The starting design was a 94-residue minibinder modelled against an IPExxxVDY family protein from Capnocytophaga.

Target sequence, possibly one domain of the protein: MALLKLNKNELINYQLIGIETPLPDYKLAYKLNQKLHIQLAKHKDYEPLIATNHQYHSYYTWQDPATDLKWHCISNKMLIEGTPNQLFGIEYLIDKYKTIDYFLKIDTLDTDLCNANTIMQQLMPLKCKIIDPNKLNLKHNYIFQEC

Starting binder sequence: SEEEDKELKEELVFLILWYLRDILNKKQRRELLKALKTLSKEELKEIAEELPDESPKDVLKSIAKKVAKKEGYGEEAEEILKIIESVEEEEEEQ

The binder's first helix lay against a helical stretch of the target carrying L138, K139, Y142 and Q145. Its second helix met the target loop holding E47, L49 and I50, and its third touched the target's N-terminal segment. All structures and binding changes described here came from computer modelling of the interface, and none was measured.

The first mutant combined L to E at position 17 with E to D at position 49, and predicted binding was greatly reduced. Binder L17 had rested against target Y142, whereas E49 had only grazed target L3. The mutant could not be placed reliably on the target. Putting a carboxylate at a hydrophobic contact was the likelier cause, although the two replacements were not separated.

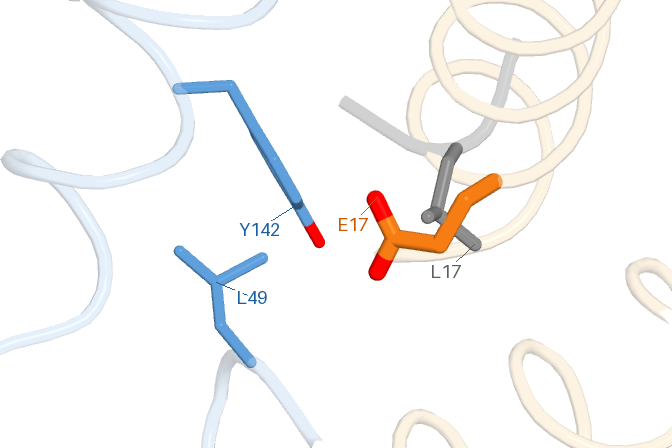
L to E at position 17 near target L49 and Y142, with the old side chain gray, the new one orange and target residues blue. These views use one predicted model apiece and draw its polar contacts as dashes; a bond that most other predictions lack is treated as absent in the text.

Replacing E with D at position 11 left predicted binding essentially unchanged. Both acids touched target L138 and hydrogen-bonded to its backbone, so the shorter one apparently did the same job. The parent sequence, meaning the best design so far, kept E11.

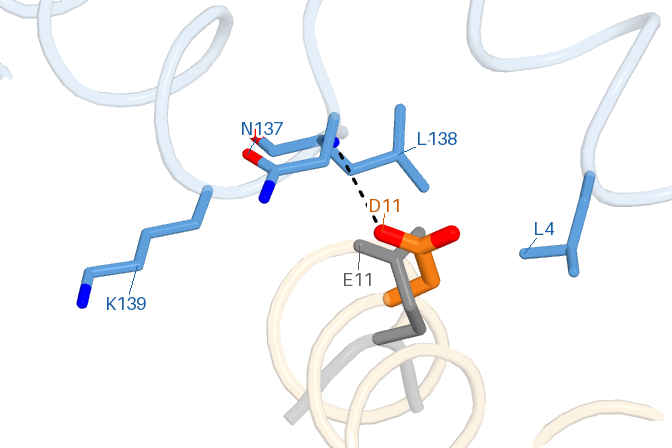
E to D at position 11, with target L4, N137, L138 and K139.

L to F at position 33 was predicted to be tolerated, without a clear gain, and was not adopted. The ring lay against target L49 and I50 just as leucine had, suggesting room for a larger hydrophobic group but little reward for it.

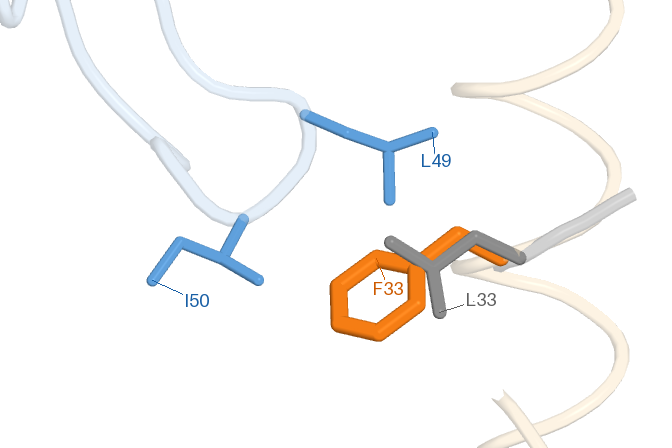
L to F at position 33, beside target L49 and I50.

A mutant pairing E to P at position 10 with L to H at position 15 came out far behind in the prediction. Binder E10 had formed a salt bridge with target K139, and L15 had brushed target L3, L6 and L138. No dependable arrangement of the complex emerged afterward. Proline removed the charge and may have distorted the helix, while histidine brought polarity near leucines. Either could have contributed.

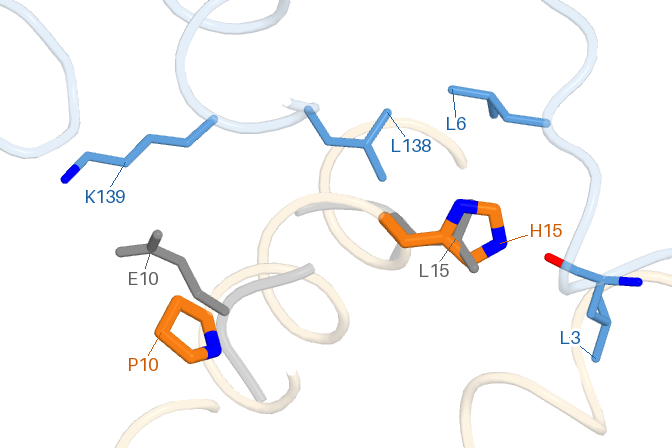
E to P at position 10 and L to H at position 15, overlaid on the parent's pose with target L3, L6, L138 and K139.

With L to Y at position 15 and E to Q at position 49, predicted binding was improved. Unlike the leucine, Y15 settled against target L6, L11 and L138, while Q49 made no consistent contact. The binder also shifted, bringing its W18 against target L138 and N141. The larger ring plausibly filled a hydrophobic patch that leucine hardly reached, though its effect was not isolated. Both replacements entered the parent sequence.

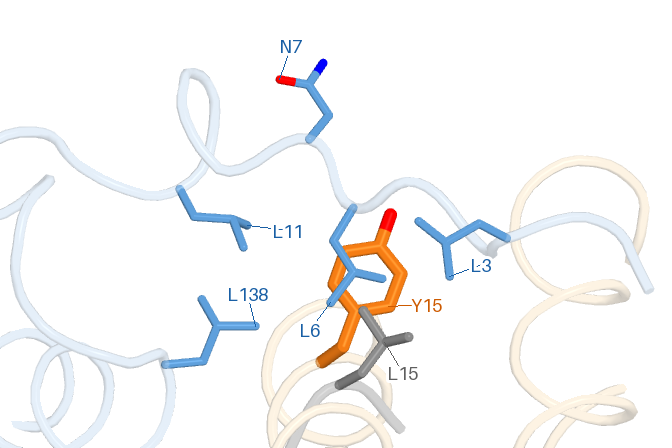
L to Y at position 15, among target L3, L6, N7, L11 and L138.

R to K at position 30 together with L to F at position 33 was predicted to be damaging. Binder R30 had leaned on target L49, which K30 only skimmed. F33 reached target L49 and I50, but several first-helix contacts were lost. The earlier tolerance of F33 cast suspicion on the shorter lysine, although that result came from a different parent sequence.

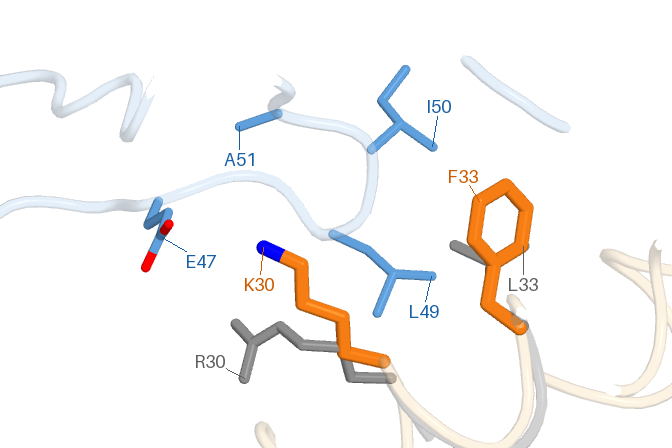
R to K at position 30 and L to F at position 33, with target E47, L49, I50 and A51.

E to L at position 10 sharply reduced predicted binding. Leucine could not reproduce the salt bridge to target K139, and the model found no convincing placement for the binder. Because leucine suits helices well, this result pointed to the acid itself as important.

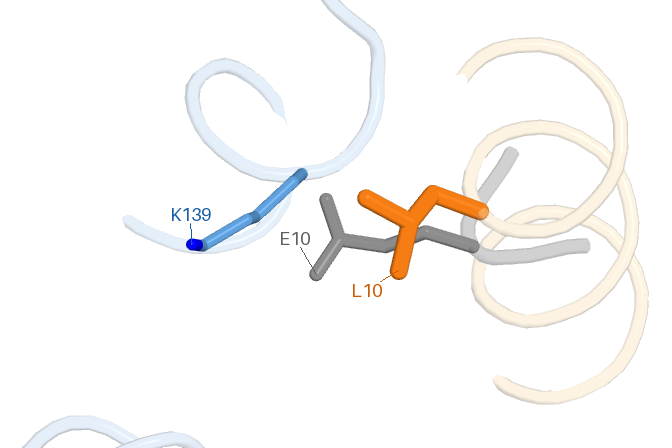
E to L at position 10, beside target K139.

The mutant carrying K to R at position 26 fell behind in the prediction. Arginine preserved the hydrogen bond to the backbone of target E47 but gave up lysine's contact with target L49, and binder R29 lost its hydrogen bond to target Y142. The charge was the same, so the broader guanidinium group may have fitted less well.

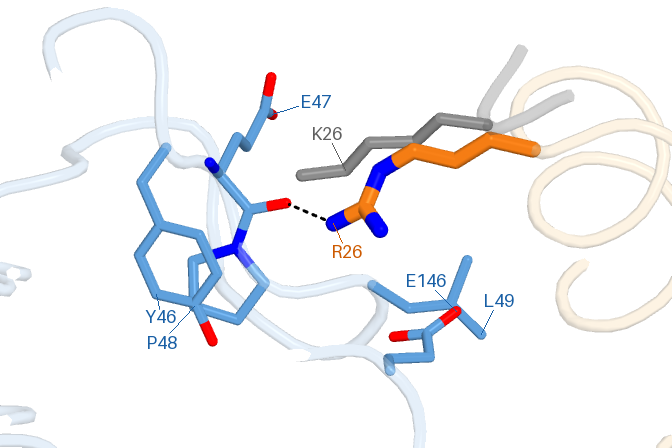
K to R at position 26, with target Y46, E47, P48, L49 and E146.

W to L at position 18 greatly improved predicted binding and was carried forward. Tryptophan had touched target L11, L138, N141, Y142 and Q145, of which leucine retained L138, Y142 and Q145. Meanwhile, binder Y15 gained a hydrogen bond to the backbone of target N7. The smaller side chain may have let the helix seat more comfortably, despite reaching less of the target itself.

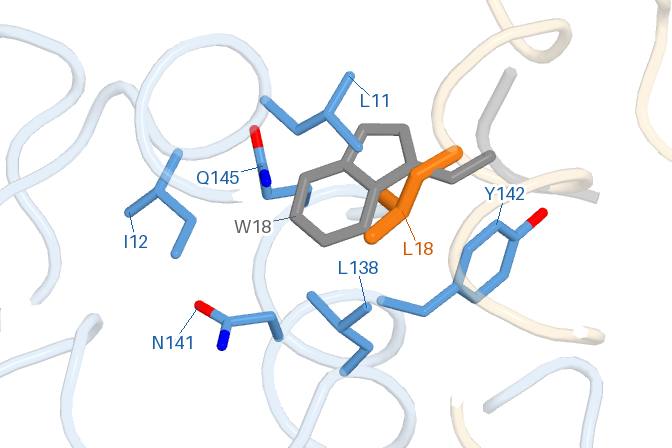
W to L at position 18, among target L11, I12, L138, N141, Y142 and Q145.

K to A at position 45 made little difference to predicted binding, and the parent sequence kept its lysine. A contact with target L4 gave way to one with target M1, suggesting that this third-helix site placed few demands on its side chain.

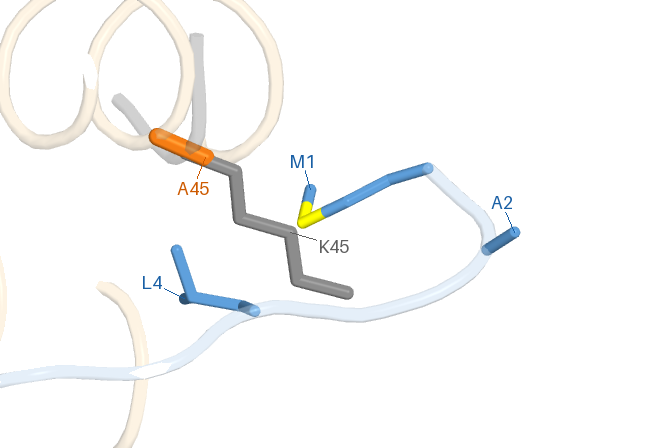
K to A at position 45, near target M1, A2 and L4.

F to A at position 14 was predicted to be severely damaging. The ring had spanned target I50, L138, K139 and Y142, linking the loop to the helical stretch. Alanine reached only L138 and K139, and binder Y15 lost its new hydrogen bond. A methyl group probably left a gap in the middle of the interface.

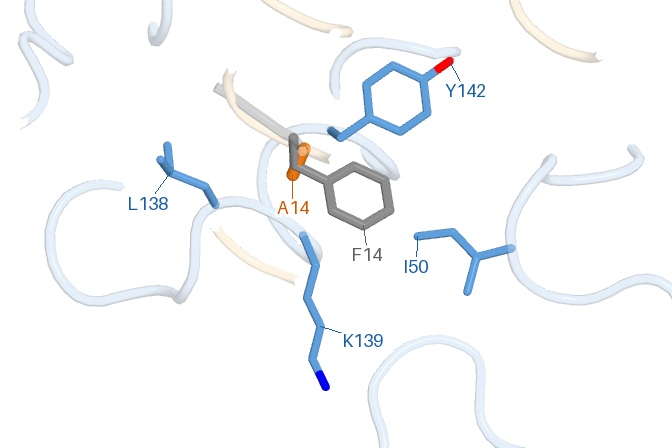
F to A at position 14, with target I50, L138, K139 and Y142.

L to N at position 17 put the mutant far behind in the prediction. Asparagine still touched target Y142, but the hydrogen bonds from binder K26 to target E47 and from binder R29 to target Y142 disappeared. As with the earlier glutamate, a polar group seemed a poor substitute for leucine against the aromatic ring.

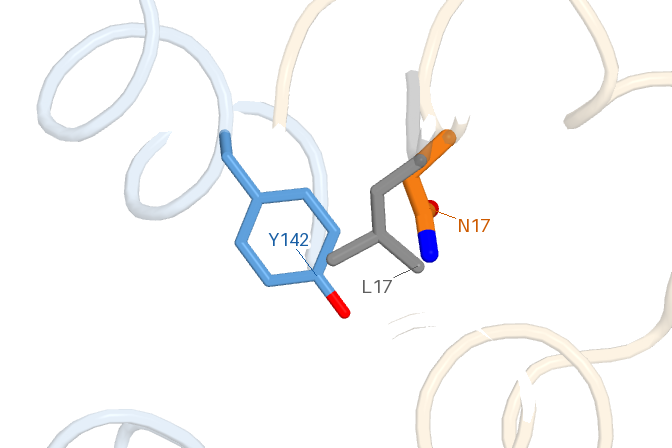
L to N at position 17, beside target Y142.

R to F at position 21 was predicted to be advantageous and joined the parent sequence. Arginine had hydrogen-bonded to target Q145, whereas phenylalanine lay across target Y142, Q145 and E146. Extending the nonpolar cover around Y142 apparently outweighed the lost bond.

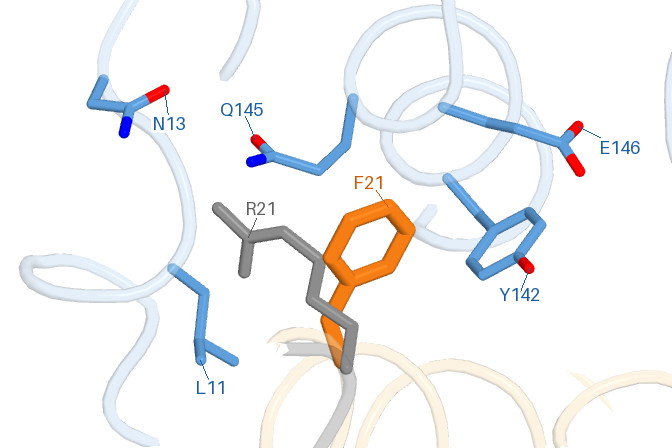
R to F at position 21, with target L11, N13, Y142, Q145 and E146.

F to A at position 14, repeated in this new parent sequence, reduced predicted binding, though less steeply than before. Contacts with target I50 and Y142 again vanished. Binder F21, or a new salt bridge from binder R29 to target E146, may have cushioned the loss.

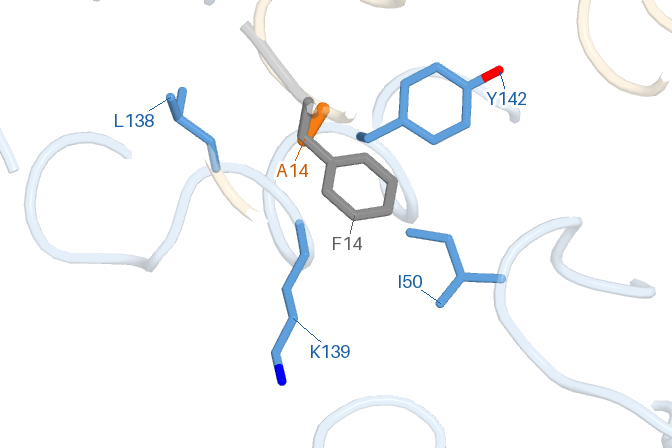
F to A at position 14 in the F21 background, with target I50, L138, K139 and Y142.

Combining E to I at position 11 with K to E at position 26 was highly damaging in the prediction. Binder E11 and K26 had hydrogen-bonded to the backbones of target L138 and E47, respectively, and K26 had also paired with target E146. The mutant's position on the target was uncertain. Isoleucine's side chain could not hydrogen-bond, and glutamate may have repelled E146, but their effects could not be separated.

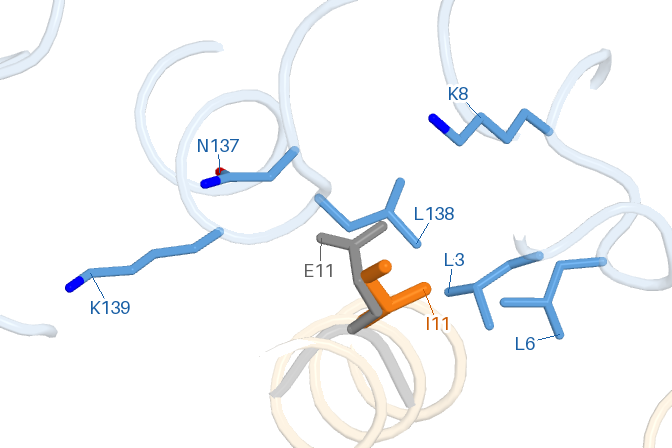
E to I at position 11, overlaid on the parent's pose with target L3, L6, K8, N137, L138 and K139.

The best design overall carried L to Y at position 15, W to L at position 18, R to F at position 21 and E to Q at position 49. It came out far ahead of the starting design in the prediction, with a confidently modelled interface.

Final binder sequence: SEEEDKELKEELVFYILLYLFDILNKKQRRELLKALKTLSKEELKEIAQELPDESPKDVLKSIAKKVAKKEGYGEEAEEILKIIESVEEEEEEQ

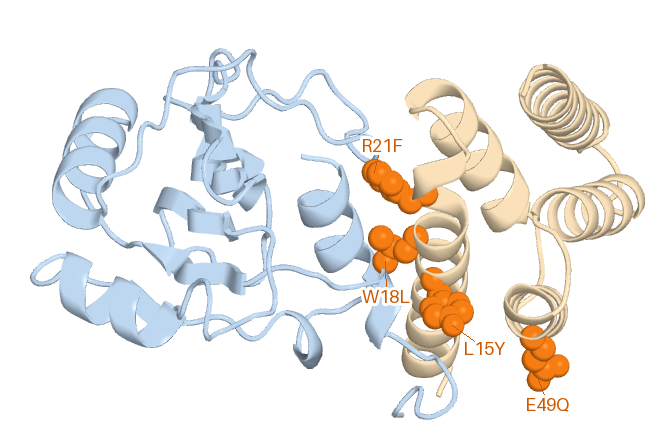
The final complex, with the target pale blue, the binder pale orange and side chains that differ from the start as orange spheres.

Against this target, the predictions favored a hydrophobic face on the binder's first helix, with each side chain sized to its site. F14 bridged target I50 and the helical stretch, Y15 reached target L6, L11 and L138, and L17 and F21 covered target Y142. At position 18, leucine was much preferred to bulky tryptophan. Around this core, the favored design kept an acid at position 10 for target K139, a carboxylate at 11 for the backbone of target L138, lysine at 26 for target E47 and E146, and arginines at 29 and 30 against target Y142 and L49, respectively. Binder positions 33 and 45 accepted the single replacements tried. The predictions argued against shrinking F14, making position 17 polar, removing the acid at 10, or assuming that lysine and arginine were interchangeable beside the target loop.